Nanobody design against a Rhodobacterales DUF6968 domain

The site on this DUF6968 domain-containing protein mixed hydrophobic side chains with lysine, arginine and aspartate. A binder had to cover the nonpolar surface without leaving the neighbouring charges buried and unpaired. All structures and binding effects here were computed, not measured, and could be mistaken.

Target: MGEPFVVRVYQIDGQDVECRFFQPKKDRGDYLCRYEIDLQGKPRIFHGYGVDQVQALLLAMQNAHVDLLVLRDRSRRRVEWFGDENLGLPIADGIQDLAPKNSY

Starting nanobody: QVQLVESGGGLVQAGGSLRLSCAASGSIFKYFSPGWYRQAPGKERELVAAITTNGYTNYADSVKGRFTISRDNAKNTVYLQMNSLKPEDTAVYYCNFKLGDDIDDDDEDFQYWGKGTPVTVSS

Folding the sequences together gives this model.
Amino acid sequence: MGEPFVVRVYQIDGQDVECRFFQPKKDRGDYLCRYEIDLQGKPRIFHGYGVDQVQALLLAMQNAHVDLLVLRDRSRRRVEWFGDENLGLPIADGIQDLAPKNSY
Amino acid sequence: QVQLVESGGGLVQAGGSLRLSCAASGSIFKYFSPGWYRQAPGKERELVAAITTNGYTNYADSVKGRFTISRDNAKNTVYLQMNSLKPEDTAVYYCNFKLGDDIDDDDEDFQYWGKGTPVTVSS
């Protein structure tokens, strides 16, 4: 697995939480980019899957964004980046109403 | 907040059929793996059927060949077609949406539950 490729720190209910993306690697003809959101108690682990490394990374970031927005919506957690609701990740198709202030 | 609305339950004779529906509010449906669970009085809630984001289905042994799960992403709706119903199928049926494609994930922070729809199968 190795070390994370890029990392972003969010504030979740006032606590620093790392969102770690790992270098996209070839997997059965496509590319897989693993990510981890280091939630206290149980890390959220998933991936993006794409036809090349760039797409895999973009889709992993999009999926991590969905995870964070669902955490906000379902569990009513305050999820922030530099004190703002903008989480600075690519927005998933059809989820815009959960992330009205999104830019990068 | 995302809400799940079940419909289609009721009273039916043994051997009959019902079709359950569960519609999600909002537009997030395609990122979730929906499933149906059921709970009979005095019993634990059990998985009936689930369908992943990429279309793989999983059924409890007791319903294989009789029940069919399907999803309609344009309508944000999951269905459970229940045929050849037996009195043992009597339960409250709950829809559940789990974020991602791991139907065994039990993390409450990344799933939604409906309120349940009762199904009674008379002899």

Numbering is sequential along each chain, not by an antibody scheme. In the starting model, the binder's CDR1 lay near target A92–I95. CDR3 ran from target K42 and R44 across the helical stretch V66–S75, and the N-terminus met target D73. Each design was compared with the parent, the best design up to that point.

Design 1. I28V, D101G and Y112R together were strongly disfavored by the calculation. In the parent, binder I28 rested on target I95, D101 grazed target F46, and Y112 lay against target V70 and R74 while hydrogen-bonding to D73. The variant had no reliable pose. An arginine beside target R74 may have been repelled, but no substitution was tested separately.

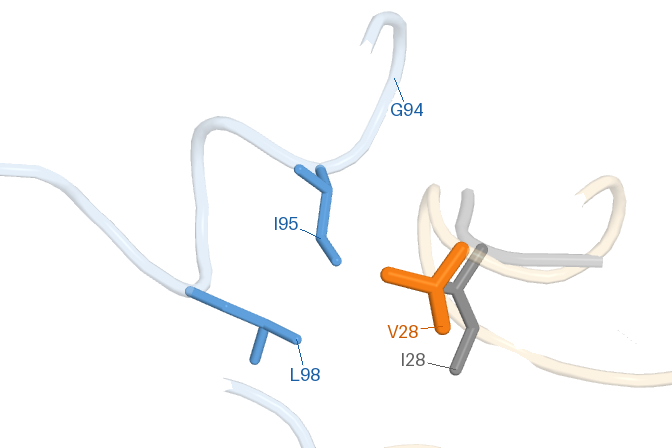
I28V overlaid on the parent's pose near target G94, I95 and L98, with the old side chain gray, the new one orange and target residues blue. Dashes in these pictures mark polar contacts in a single prediction; some don't hold up in repeat predictions, and the text doesn't count them.

Design 2. F32I, E108Y and D109S gave a far poorer predicted binder. Binder F32 had covered target V70, E108 had brushed R74, and D109 had touched L71 and hydrogen-bonded to S75. No dependable complex emerged, perhaps because an aromatic contact and acids near target arginines were removed at once.

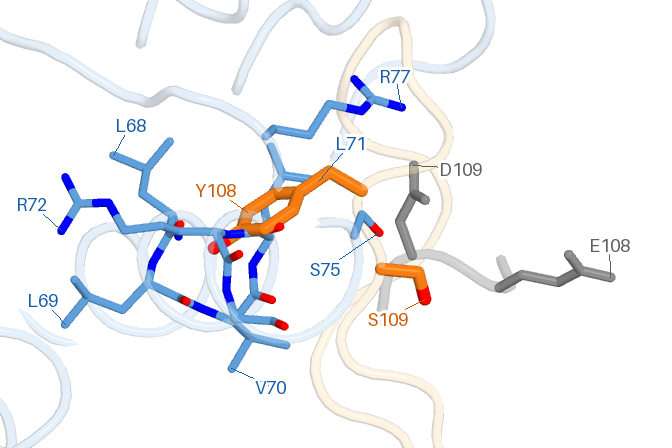
D109S and E108Y overlaid on the parent's pose near target L71, D73, S75 and R77.

Design 3. D105F was predicted to be neutral, and the parent was kept. This CDR3 aspartate had formed salt bridges with target K42 and R44, whereas phenylalanine only skimmed R44. Binder L99 also lost its backbone hydrogen bond to R44. New contacts from binder D106 and D107 to K42, and from E108 to R74, may have compensated.

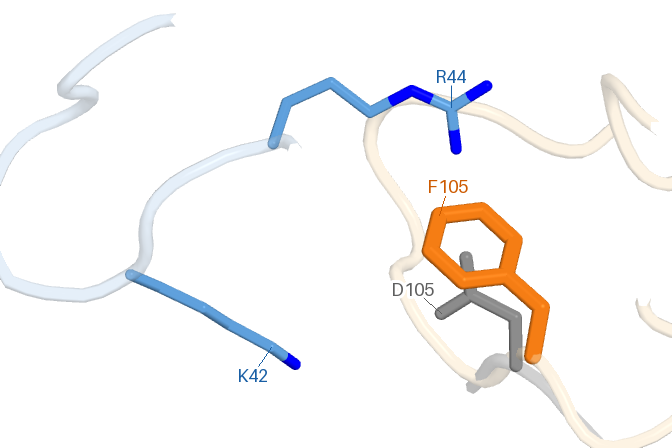
D105F beside target K42 and R44.

Design 4. The combination of F32M, D109Y and Y112L underperformed badly in silico. It replaced the rings that had met target V70, along with the side chains hydrogen-bonded to target S75 and D73. Leucine could not reproduce a tyrosine's hydrogen bond, though without a credible pose the cause stayed open.

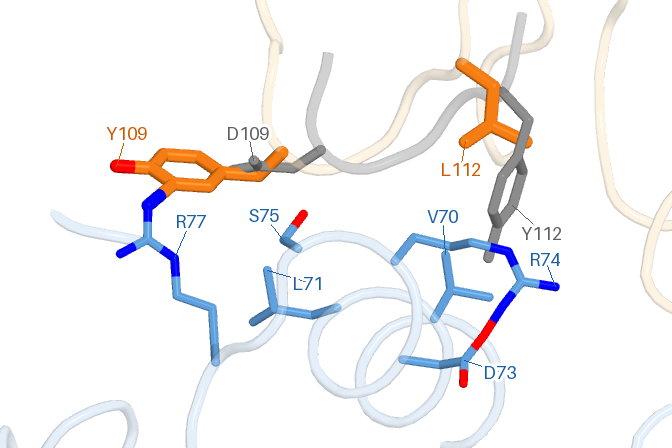
D109Y and Y112L with target V70, L71, D73, R74, S75 and R77.

Design 5. I28F, Y31K and F110Q were predicted to be highly deleterious. Binder I28 and Y31 had contacted target I95, A92 and D93, while F110 had nestled among target L39, R44, D67 and L71. The variant could not be placed with confidence. Glutamine was plausibly too polar to replace that ring, but the CDR1 substitutions could also have been responsible.

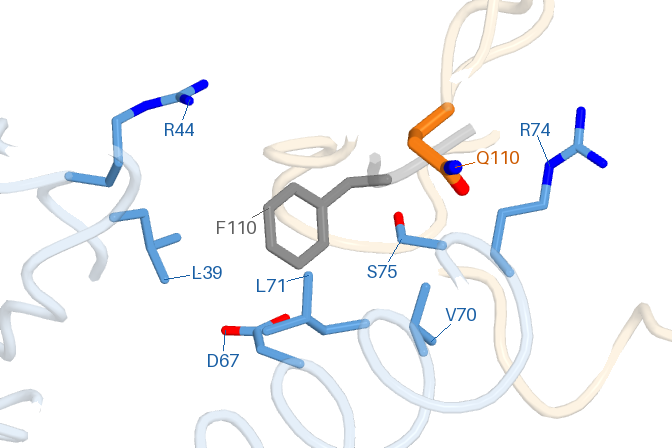
F110Q among target L39, R44, D67 and L71.

Design 6. With L99D, F110Y and Y112H, the nanobody was a much poorer predicted binder. Binder L99 had sat against target V66, D67 and V70, so aspartate would bring charge to a partly hydrophobic patch beside another acid. The rings that had met target L71 and R74 changed too, and no convincing pose remained to separate the effects.

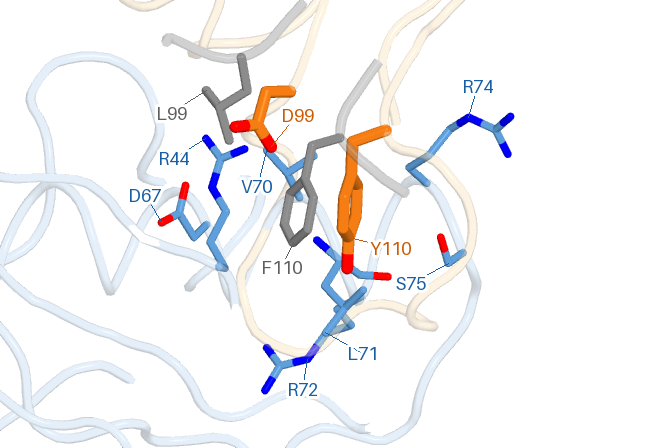
F110Y and L99D overlaid on the parent's pose near target R44, D67, V70 and L71.

Design 7. Y31F outperformed the parent in silico and became the new parent. The CDR1 tyrosine had touched target A92 and D93 and hydrogen-bonded to the D93 backbone. Phenylalanine instead lay against target V66, A92 and I95, while binder K30 picked up a hydrogen bond to the D93 backbone. Losing the hydroxyl apparently let the ring settle into more hydrophobic surroundings.

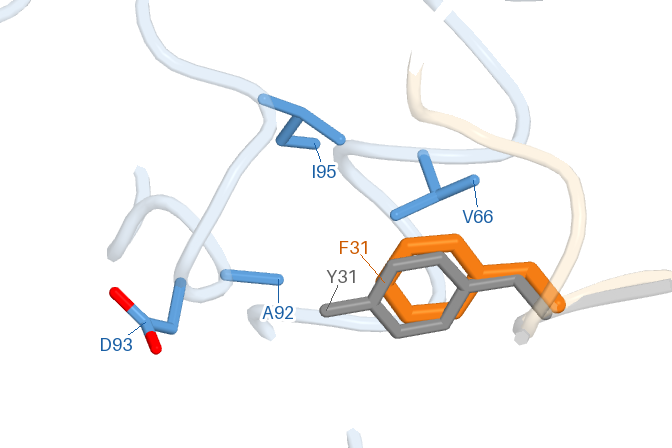
Y31F with target V66, A92, D93 and I95.

Design 8. The calculation heavily disfavored L99W, D109E and Y112Q, and returned no trustworthy complex. Tryptophan may have been too bulky for leucine's place against target V66 and V70. Glutamate lengthened a side chain already paired with target S75 and, in this parent, R77, while glutamine removed the ring against V70 and R74.

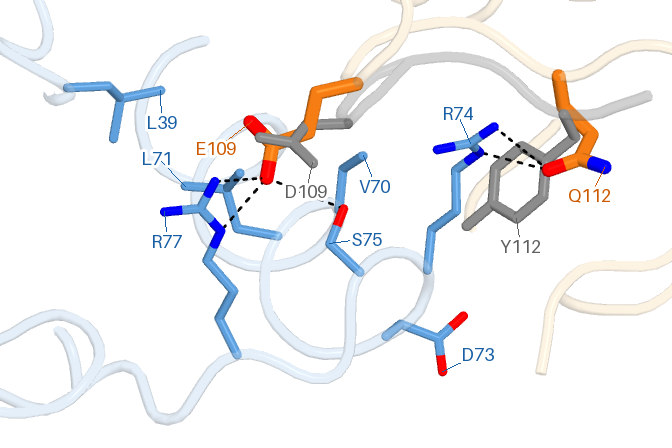
D109E and Y112Q with target V70, L71, D73, R74, S75 and R77.

Design 9. S27V, G100Q and D105Y yielded a poorer predicted binder. Binder Q100 reached further than glycine, touching target F46 and hydrogen-bonding to N63 and D67, and binder D102 gained a salt bridge with R44. However, V27 lost serine's hydrogen bond to the target G94 backbone, and Y105 merely leaned on R44 in place of the salt bridges to K42 and R44. Binder Q1 and V2 also lost contacts with target D73. The losses seemed to outweigh the gains.

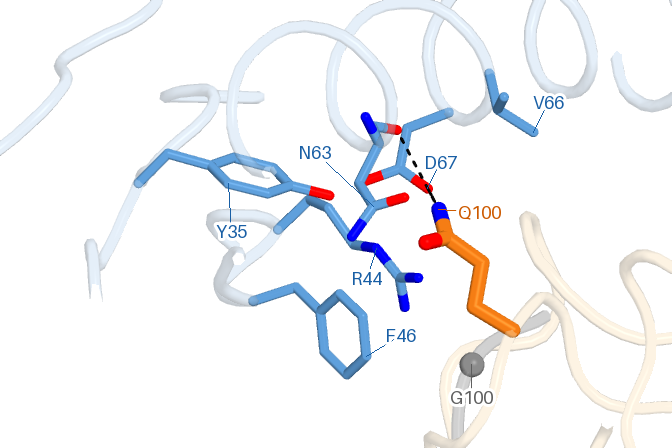
G100Q with target R44, F46, N63 and D67.

Design 10. I28E, F31Y and F32Y were predicted to be severely deleterious, leaving the pose unresolved. All added polarity where CDR1 had met target V66, V70, A92 and I95. Y31 had been tolerated in the starting design, so its return alone was unlikely to explain so large a drop.

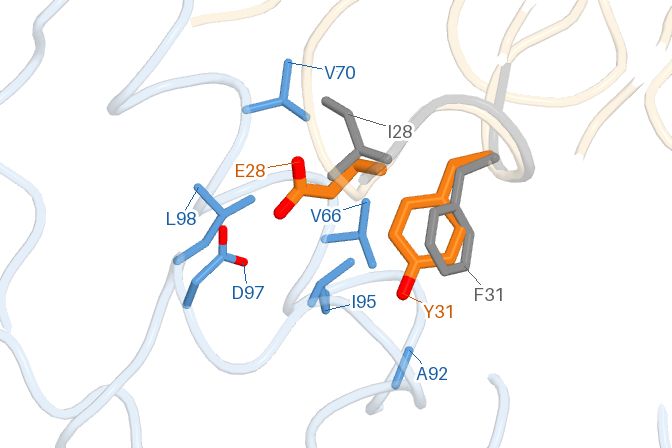
F31Y and I28E overlaid on the parent's pose near target V66, V70, A92 and I95.

Design 11. The variant carrying D105R, E108F and Y112K greatly underperformed in silico. Binder D105 had paired with target K42 and R44, E108 with R74, and Y112 had hydrogen-bonded to D73. No firm pose was found. Exchanging acids and a ring for bases and a hydrophobe probably suited this largely basic surface poorly.

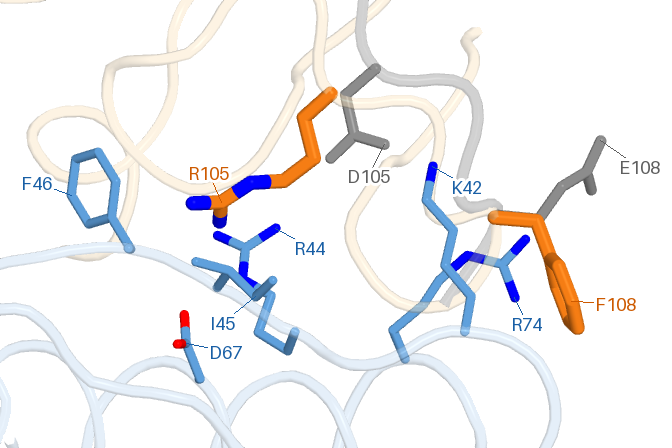
D105R and E108F overlaid on the parent's pose near target K42, R44 and R74.

Design 12. I28S, F31Y and E108M made a far poorer predicted binder, with no reliable placement. Serine shortened the side chain that had met target I95, tyrosine restored the hydroxyl near A92, and methionine could not keep the salt bridge to R74. These costs may have added up.

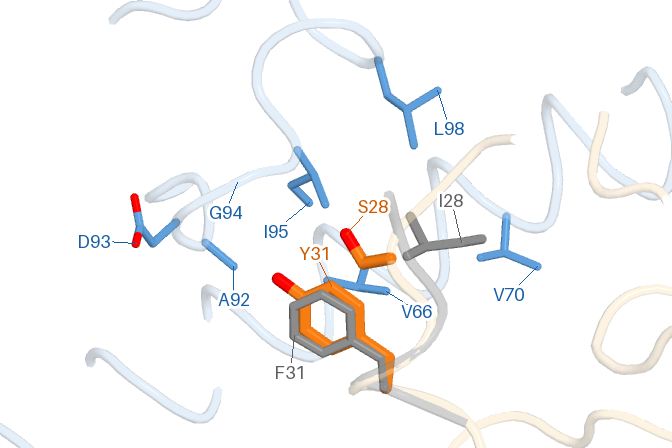
F31Y and I28S overlaid on the parent's pose near target V66, A92, I95 and L98.

Design 13. N58F was neutral in the calculation and was not carried forward. Neither side chain at this CDR2 position made lasting contact with the target, consistent with the lack of effect.

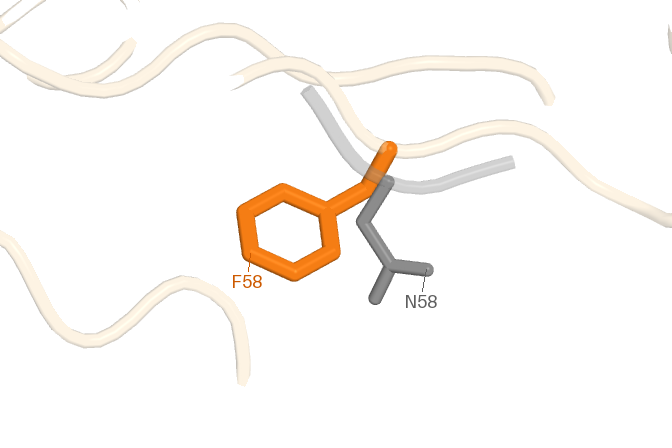
N58F, with no target residue close enough to be drawn.

Design 14. L99E, D107E and Y112Q were predicted to be very deleterious. Binder D107 had only grazed target K42, so the likelier causes were a charge at position 99, beside target V66, D67 and V70, or the loss of Y112 from D73 and R74. The pose was too uncertain to tell.

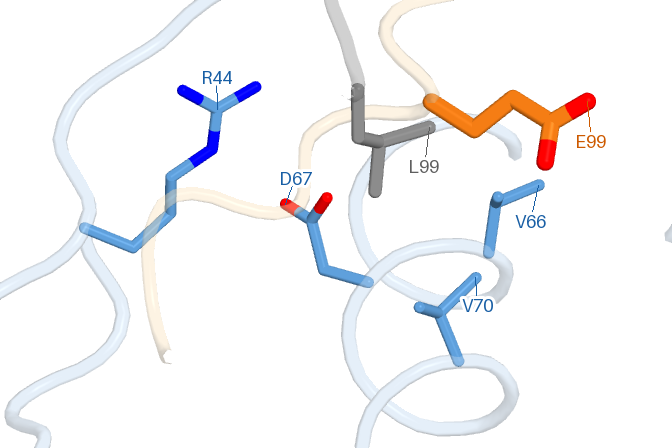
L99E with target R44, V66, D67 and V70.

Design 15. I28Q, D107F and F110Y were sharply disfavored by the calculation, and no well-defined complex formed. Polar groups were added where binder I28 had met target I95 and F110 had met L39 and L71, and a ring replaced the acid near K42. Even a hydroxyl may have been unwelcome at position 110, although it was never tested alone.

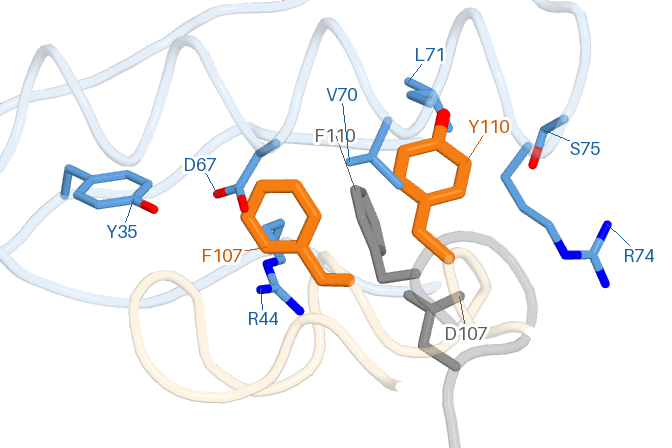
F110Y and D107F overlaid on the parent's pose near target R44, D67 and L71.

Design 16. K30I, N58Y and D107L gave a better predicted binder, which became the parent. Binder L107 rested along target K42 and R44, where aspartate had scarcely reached K42, and Q1 gained a backbone hydrogen bond to D73. I30 gave up lysine's hydrogen bond to target D93, and Y58 made no steady contact. Binder I28 loosened from target I95, and D105 lost its salt bridge to K42. These mixed changes did not clearly explain the gain.

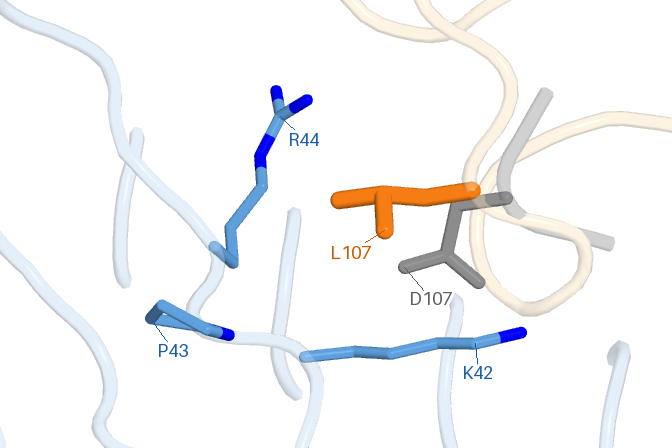
D107L beside target K42, P43 and R44.

Design 17. I28L, N54K and L107A were predicted to be beneficial and were carried forward. Binder L28 sat against target I95 and L98, which isoleucine had only brushed. A107 gave up leucine's contacts with target K42 and R44, but binder D105 regained its salt bridge to K42 and E108 gained a backbone hydrogen bond to R74. CDR2 position 54 had no steady contact before or after. Closer CDR1 packing and restored charge pairing may both have helped.

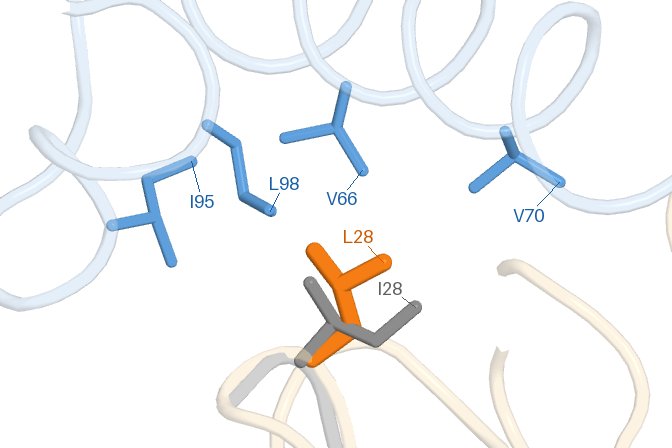
I28L with target V66, V70, I95 and L98.

Design 18. The reversion L28I underperformed in silico, so leucine stayed. Isoleucine still contacted target I95 and L98, and binder S27 gained a hydrogen bond to the G94 backbone, so the contacts did not explain the drop. This isolated substitution did support a contribution from leucine in design 17, perhaps through its different branching.

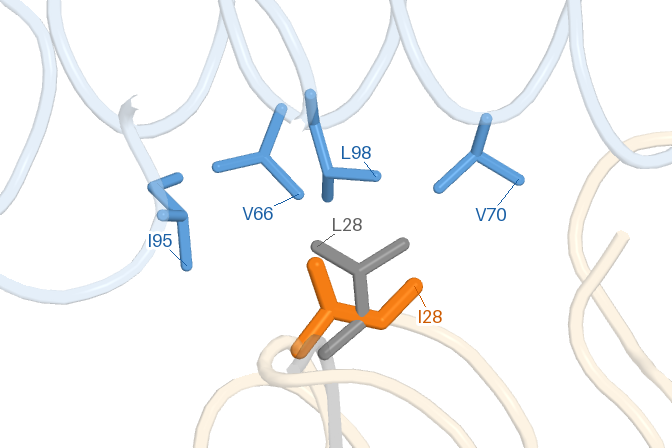
L28I with target V66, V70, I95 and L98.

Design 17 was the best overall, a far better predicted binder than the start, with a confidently modelled interface. It carried I28L, K30I, Y31F, N54K, N58Y and D107A.

Final nanobody: QVQLVESGGGLVQAGGSLRLSCAASGSLFIFFSPGWYRQAPGKERELVAAITTKGYTYYADSVKGRFTISRDNAKNTVYLQMNSLKPEDTAVYYCNFKLGDDIDDDAEDFQYWGKGTPVTVSS

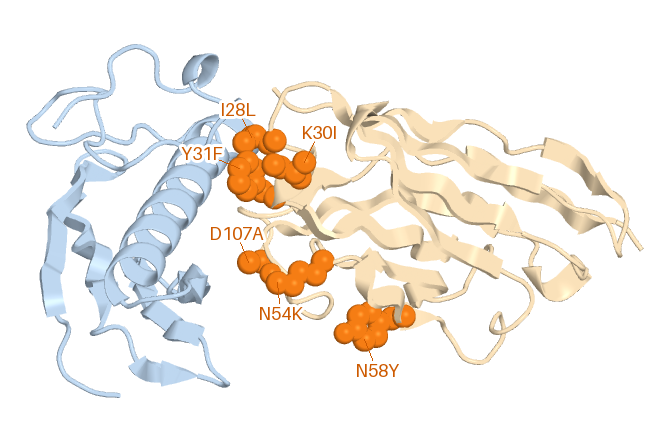
The whole final complex, with the target pale blue, the binder pale orange and side chains that differ from the start as orange spheres.

The predictions favored hydrophobic side chains on the target's nonpolar surface and acids along its basic rim. The clearest preferences were in CDR1: phenylalanine over tyrosine at binder position 31, against target V66, A92 and I95, and leucine over isoleucine at 28, against I95 and L98.

In CDR3, the favored designs kept L99 against target V66 and V70, F110 against L39 and L71, and Y112 at D73 and R74. Binder D105, D106, E108 and D109 paired with target K42, R44, R74 and R77, though D105 was replaceable by phenylalanine at no clear predicted cost. The N-terminus hydrogen-bonded to target D73, while CDR2 made no steady contact.

The predictions argued against polar or charged replacements at binder positions 28, 99 and 110, and against new positive charge facing the basic rim. Every design that altered F32, L99, D109, F110 or Y112 was a far poorer predicted binder, but each carried other substitutions too, so the individual importance of those residues remained an inference.